The target is a C-type lysozyme inhibitor domain-containing protein from Snodgrassella.

Target sequence: MKKLLLLFLFGFSFQYSFGEEFKCLLENGKTVDLKINQNTVKYAYGKPNDLELVFSMAKSKLEFYRRDADNSMLMRLPYGGVYYEFGGDNKGPFLQIKNKKGRITFKSYCAD

Starting nanobody, numbered sequentially along its chain: QLQLVESGGGLVQAGGSLRLSCTASGSTQYMGWFRQGPGKEREFVAVINWSTGSTYYVDSVKGRFTISRDNAKNTLYLQMNSLKSEDTAVYYCAAGNKYIFQLQYWGKGTRVTVSS

Here is the predicted structure of the unmutated complex.
Amino acid sequence: MKKLLLLFLFGFSFQYSFGEEFKCLLENGKTVDLKINQNTVKYAYGKPNDLELVFSMAKSKLEFYRRDADNSMLMRLPYGGVYYEFGGDNKGPFLQIKNKKGRITFKSYCAD
Amino acid sequence: QLQLVESGGGLVQAGGSLRLSCTASGSTQYMGWFRQGPGKEREFVAVINWSTGSTYYVDSVKGRFTISRDNAKNTLYLQMNSLKSEDTAVYYCAAGNKYIFQLQYWGKGTRVTVSS
């Protein structure tokens, strides 16, 4: 009975508890944490006990793009007049910032 | 190694419907669809988190396309309704295990042609 109730509760709270997360230590020594929930996306950047930038917005602002070179996906959030972009290539997952003119002004890979 | 086999492509009239299938040889965390139109770059279409059922779409297909899964058959679907000539492309199934944007496994694709 407890197992059946837990399975049922997990099924119904599935949407409540679940989401996507991209979290890593970047090679520049900072942590990035992107959480995608049912209705919101939350971004946090900085050291674990000293965050430099935190913001959230509606999940509908998150855009998904395809990268040309390797068929990978690129996710994008517009914030503060720039684009925060998340993707992966043959060197691994990364965070990058692109300005309105399309120039990458920051890029850092996840450290292994 | 994970194998992905697409099917269901073909010729369809504009305004028509088509369902694509992709059978996976094993379990994966994320599965999705990409497409490449004539003379265009490959673009994201839709992705699903296999365990949660959460879905994400490119804006151009929202309301027309539905991604879904059958866990028992390890099969991914793309229901495409209200097809437009712009939807003409080779459609690729993709899968990955770590991040929603990091799909490492790819099928060979299935061609969809939407005639006007």

All structures and outcomes here are computed predictions, not experimental measurements.

Binder G53 has no steady contact, while I100 rests against target E20, F64 and M75. Is G53S+I100Y predicted to bind more strongly or weakly than the starting baseline? Far more weakly, with no reliable pose, so the baseline stays. A tyrosine hydroxyl may suit this largely greasy patch poorly, though neither change is isolated.

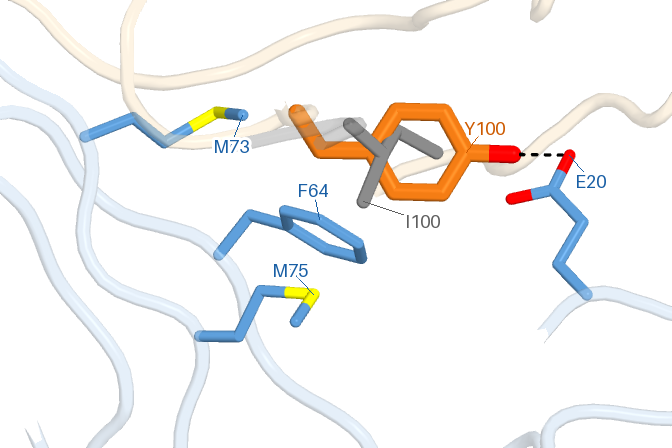
I100Y near target E20, F64, M73 and M75, with the old side chain gray, the new orange and target residues blue. Dashes in these pictures mark polar contacts in a single prediction; the description keeps to bonds found in a majority of the models.

Binder Y99 touches target F22 and P93, and Q102 grazes P93. Would Y99F+Q102L make the modelled complex more or less stable? About equally stable, so neither change is kept. F99 meets target E20, F22 and I36 while L102 takes over P93. Contacts lost at binder R42 and I100 may offset the gains.

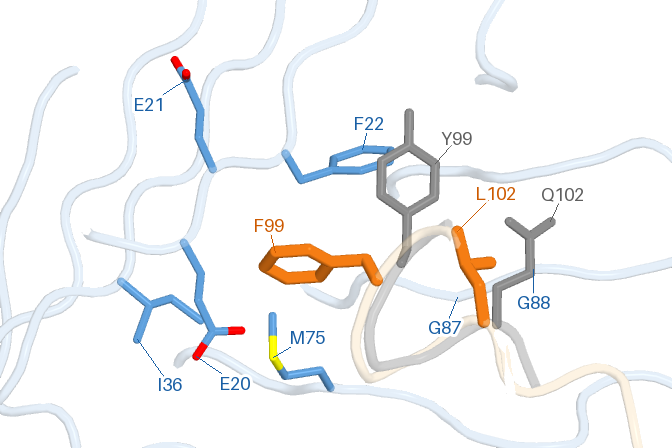
Y99F+Q102L near target E20, F22 and I36.

Imagine Y56S+Y99H, replacing one tyrosine that hydrogen-bonds to target E20 and touches I36, K59 and F64, and another lying against F22 and P93. How would predicted affinity compare? Far lower than the baseline's. No convincing complex forms, plausibly because smaller, more polar side chains cover these hydrophobic surfaces poorly.

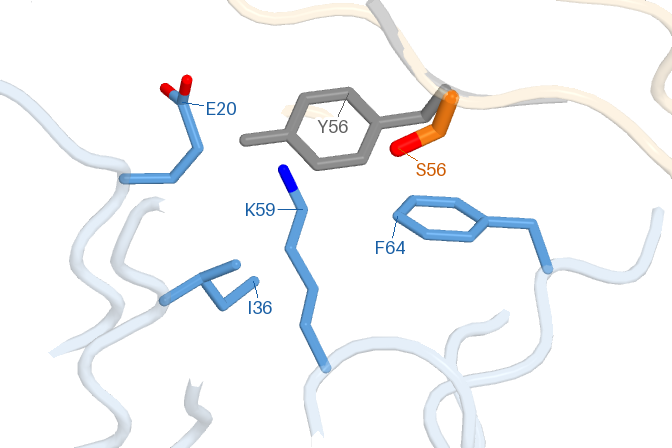
Y56S laid onto the baseline pose, near target E20, I36, K59 and F64.

Binder V47 touches target M73, G53 has no steady partner, and S54 brushes target E20. Is V47A+G53V+S54I a stronger or weaker predicted binder? Stronger, and it becomes the baseline. A47 and V53 make no lasting contact, but I54 spreads across target G19, E20, N37, Q38 and K59. Binder T55 and K62 gain hydrogen bonds to target K59 and S60. Isoleucine's added packing is the likeliest explanation, although the changes come together.

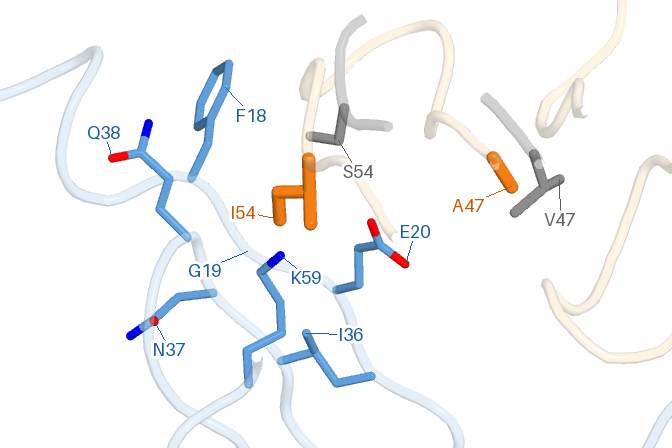
S54I+V47A with target G19, E20, N37, Q38 and K59.

Binder Y30 hydrogen-bonds to target E20, and Y99 leans on target F22 and P93. Would Y30R+Y99P make the predicted complex more or less stable? Much less stable, with no dependable pose. Proline removes an aromatic ring and may distort the binding loop, and R30 could also contribute.

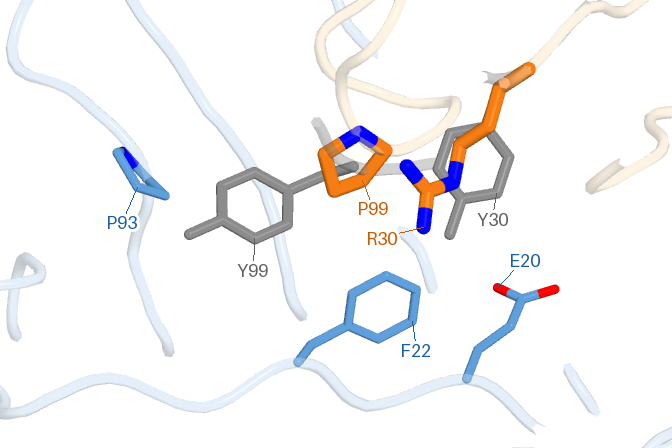
Y30R+Y99P laid onto the baseline pose, near target E20, F22 and P93.

Imagine N49R+I54L+F101R. Binder N49 hydrogen-bonds to target E20, I54 covers the target's N37 region, and F101 nestles against target M73, M75, F86 and G87. How would computed affinity compare? Far lower, and the binder finds no clear placement. Putting a charge into F101's hydrophobic site is one likely cost, and crowding at position 49 another.

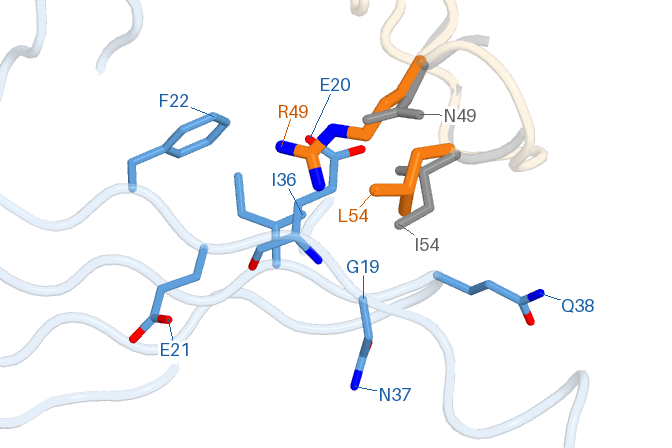
I54L+N49R laid onto the baseline pose, near target G19, E20 and N37.

Binder I54 spans target G19, E20, N37, Q38 and K59, Y99 meets target F22 and P93, and Q102 skims the P93 region. Is I54N+Y99F+Q102L predicted to be stronger or weaker? Neither, so the baseline stays. N54 hydrogen-bonds to target E20, F99 contacts target E20, E21, F22 and I36, and L102 touches P93. These gains may balance the lost isoleucine packing.

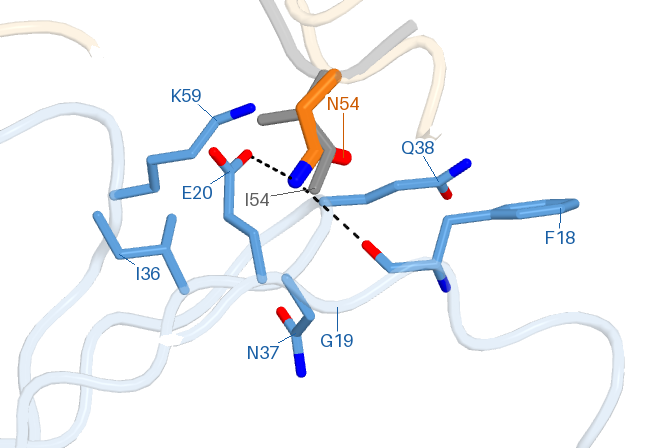
I54N near target G19, E20, N37 and K59.

Binder Y30 hydrogen-bonds to target E20, and I100 sits against target M73 and M75. Would Y30N+I100A make the modelled complex more or less stable? Far less stable, without a credible pose. Both side chains shrink, so they may no longer reach their partners.

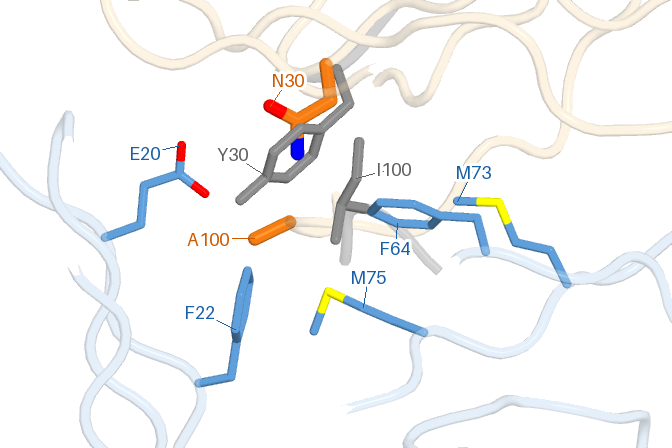
Y30N+I100A laid onto the baseline pose, near target E20, M73 and M75.

Imagine Y30R+Y56W. Both tyrosines hydrogen-bond to target E20, and Y56 also touches target I36, L62 and F64. How would predicted affinity compare? Far lower, even though R30 forms a salt bridge with E20. W56 contacts target E20, K59 and F64 but loses the hydrogen bond, I36 and L62. Charge pairing apparently cannot replace the tyrosines' fit.

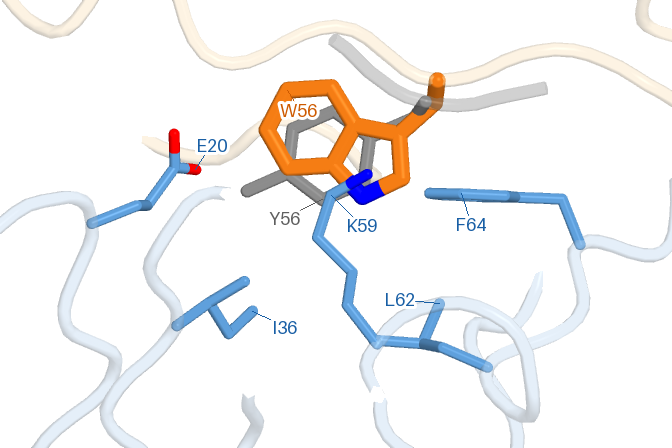
Y56W near target E20, I36, K59, L62 and F64.

Binder N49 presses against target E20 and hydrogen-bonds to it, while Y99 touches target F22 and P93. Is N49S+Y99F a stronger or weaker predicted binder? Stronger, and both changes enter the baseline. S49 keeps the hydrogen bond, and F99 lies against target E20, F22 and I36. Since earlier Y99F variants only match their baselines, the smaller serine may be what helps, perhaps by easing crowding around E20.

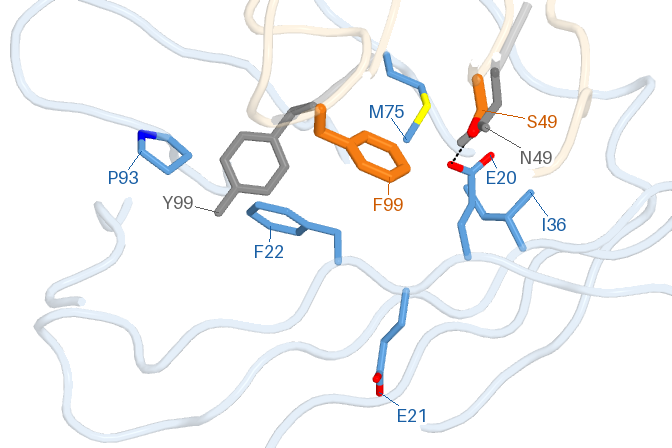
N49S+Y99F near target E20, F22 and I36.

Binder T52 grazes target F18, G19 and E20, I54 covers target G19, E20, I36, N37 and K59, and Q102 touches target P93. Would T52V+I54T+Q102Y make the computed complex more or less stable? Less stable. V52 has no steady contact and T54 retains only E20. Y102 meets target G88, G92 and P93 and hydrogen-bonds to the D89 backbone, but the losses at position 54 probably outweigh this.

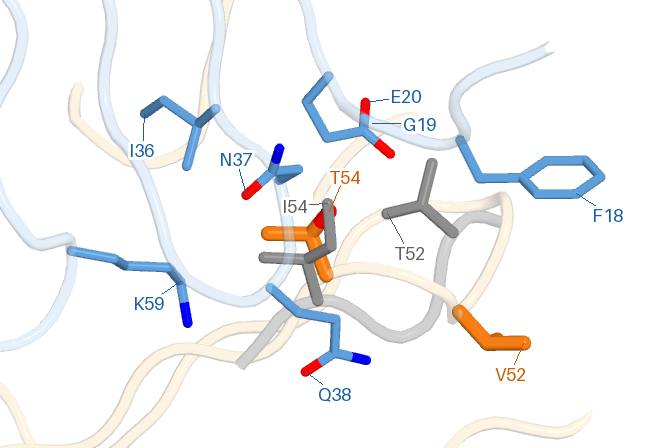
I54T+T52V near target F18, G19, E20, N37 and K59.

Imagine S49R+I100F, where binder S49 hydrogen-bonds to target E20 and I100 contacts target F64, M73 and M75. How would expected affinity compare? Far lower. F100 keeps the same partners, while R49 touches E20 without the hydrogen bond and binder F101 loses target M75. Arginine may be too long here despite its complementary charge.

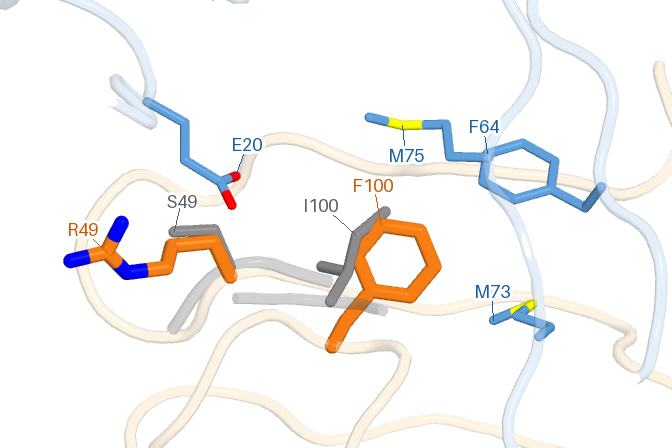
S49R+I100F near target E20, F64, M73 and M75.

Binder A47 lacks a steady contact, I100 meets target F64, M73 and M75, and Q102 touches target P93. Is A47V+I100L+Q102L predicted to bind more strongly or weakly? Far more weakly. V47 and L100 both contact target F64, L102 reaches target G88 and P93, and binder I54 loses target G19, N37 and K59. With position 100 also leaving the methionines, altered packing may have shifted the binder.

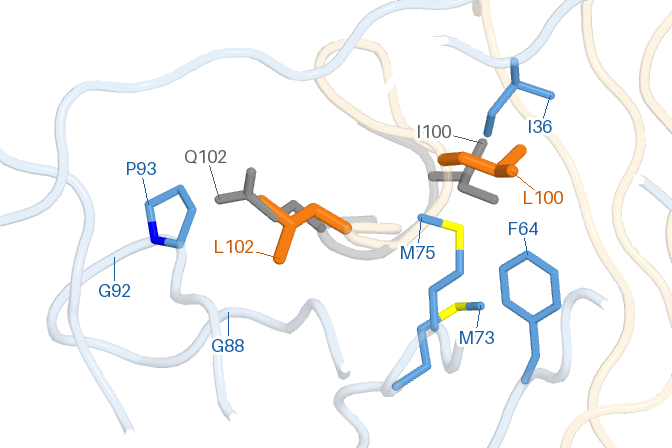
I100L+Q102L near target F64, M73, M75 and P93.

Binder T52 brushes target F18, G19 and E20, while F99 rests on target E20, F22 and I36. Would T52K+F99N make the predicted complex more or less stable? Much less stable, with no well-defined arrangement. Asparagine probably cannot replace the ring's hydrophobic packing, though the lysine's share is unknown.

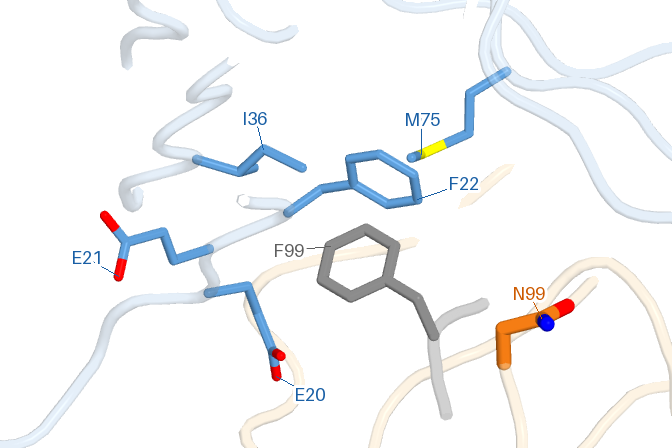
F99N near target E20, F22 and I36.

Imagine Y30W+F101S. Binder Y30 now only grazes target E20, whereas F101 sits among target F22, M73, M75, F86 and G87. How would modelled affinity compare? Far lower, and no trustworthy pose emerges. Serine would likely leave that hydrophobic site unfilled, and tryptophan's bulk may add to the cost.

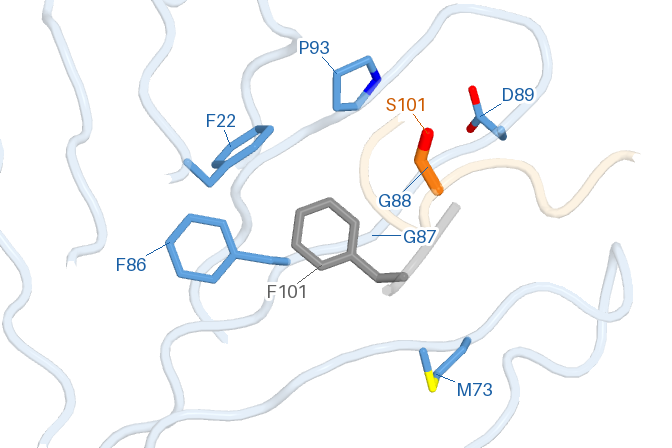
F101S laid onto the baseline pose, near target F22, M73, F86 and G87.

Binder K98 has no steady partner, and Q102 touches target P93. Is K98R+Q102L a stronger or weaker predicted binder? Stronger, and it becomes the baseline. R98 lies against target F22 and hydrogen-bonds to the K23 backbone, L102 keeps P93, and binder F99 gains target E21. Earlier Q102L variants bring no improvement, which suggests that arginine's flat, hydrogen-donating tip matters.

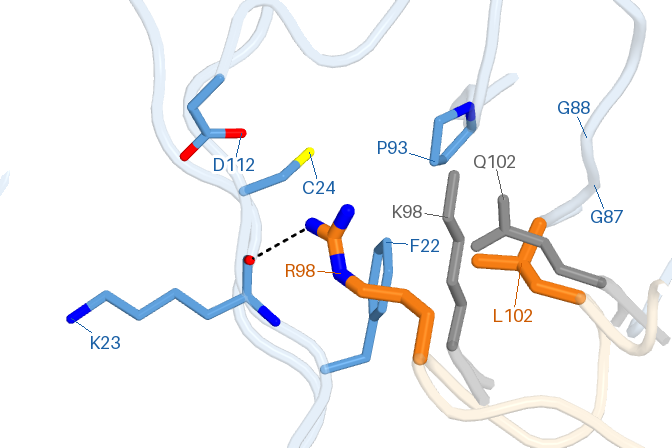
K98R+Q102L near target F22, K23 and P93.

Binder S51 makes no lasting contact, I54 covers target G19, E20, N37 and K59, and Y56 hydrogen-bonds to E20 amid target I36, K59, L62 and F64. Would S51L+I54G+Y56K make the computed complex more or less stable? Far less stable, with no reliable placement. The changes probably strip away packing and bring a positive charge near target K59.

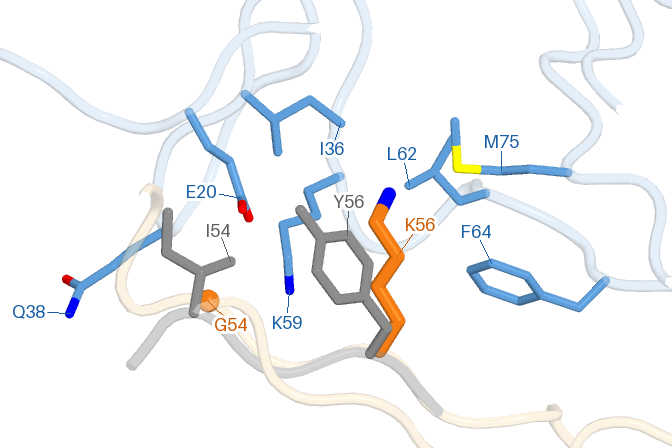
Y56K+I54G laid onto the baseline pose, near target E20, I36, K59 and F64.

Imagine Q29N+I100F, where binder Q29 has no steady contact and I100 touches target F64 and M75. How would predicted affinity compare? Roughly unchanged, so the baseline stays. N29 remains unengaged, F100 adds target M73, and binder Y30 regains its hydrogen bond to target E20. Phenylalanine seems tolerated, pointing to S49R as the problem in S49R+I100F.

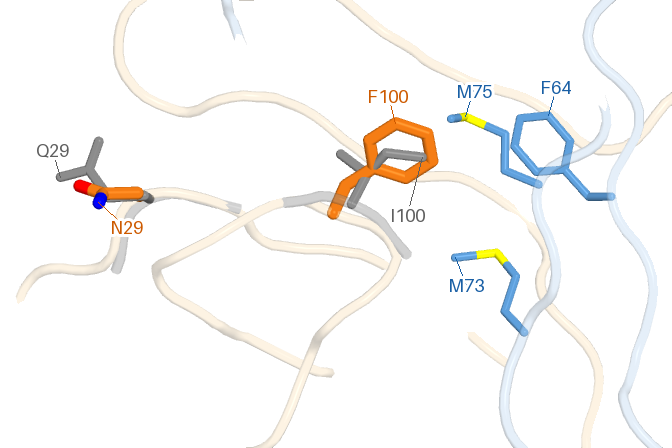
Q29N+I100F with target F64, M73 and M75.

Binder T52 touches target G19, and F101 contacts target F22, M73, M75, F86 and G87. Is T52S+F101L predicted to bind more strongly or weakly? Far more weakly, with no convincing pose. Leucine is hydrophobic too, so the site may need a ring's size and flatness, although T52S cannot be ruled out.

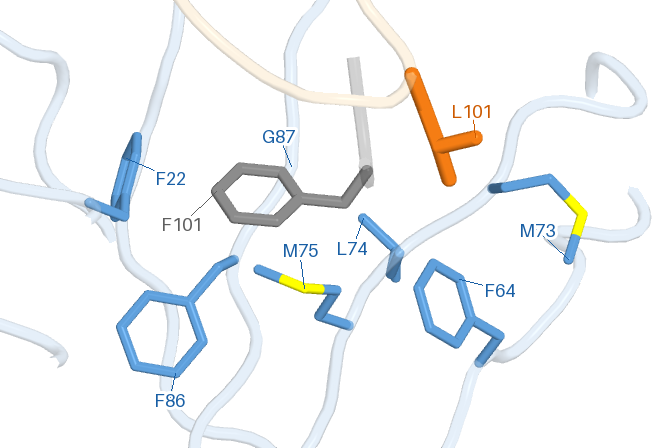
F101L near target F22, M73, M75, F86 and G87.

The best design carries V47A+N49S+G53V+S54I+K98R+Y99F+Q102L and is predicted to bind far better than the start, with a confidently modelled interface.

Its sequence is: QLQLVESGGGLVQAGGSLRLSCTASGSTQYMGWFRQGPGKEREFVAAISWSTVITYYVDSVKGRFTISRDNAKNTLYLQMNSLKSEDTAVYYCAAGNRFIFLLQYWGKGTRVTVSS

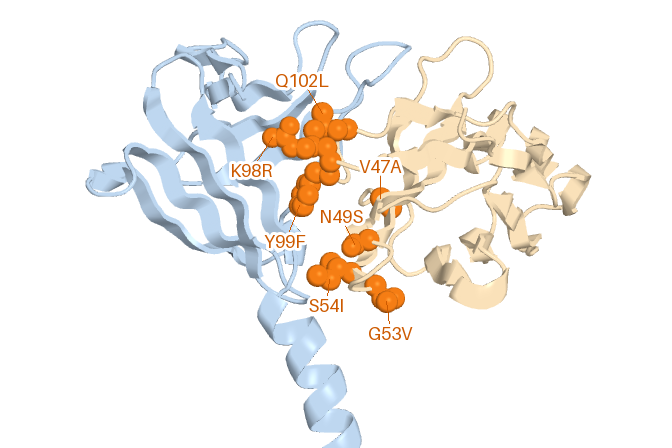
The whole final complex, with the target pale blue, the binder pale orange and side chains that differ from the start as orange spheres.

The predictions favor a binder that covers the target's hydrophobic surface with well-fitting side chains: F101 among target F22, M73, M75 and F86, an aromatic ring at 99 beside F22, and isoleucine or phenylalanine at 100 against target F64 and M75. Around target E20, they favor hydrogen bonds from Y56 and a small residue such as serine at 49. At the edges, they favor I54 near target N37, and R98 at the target's K23 backbone together with L102 on target P93. Binder F34 and F44 keep their contacts with target M73, and E41 its salt bridge with target R66, though none of these is varied.

The predictions disfavor variants with arginine at 30 or 49 despite the nearby glutamate, replacements for Y56 or F101, polar residues such as asparagine or histidine at 99, proline there, and alanine, leucine or tyrosine at 100. Because every variant combines changes, each single-position preference remains an inference.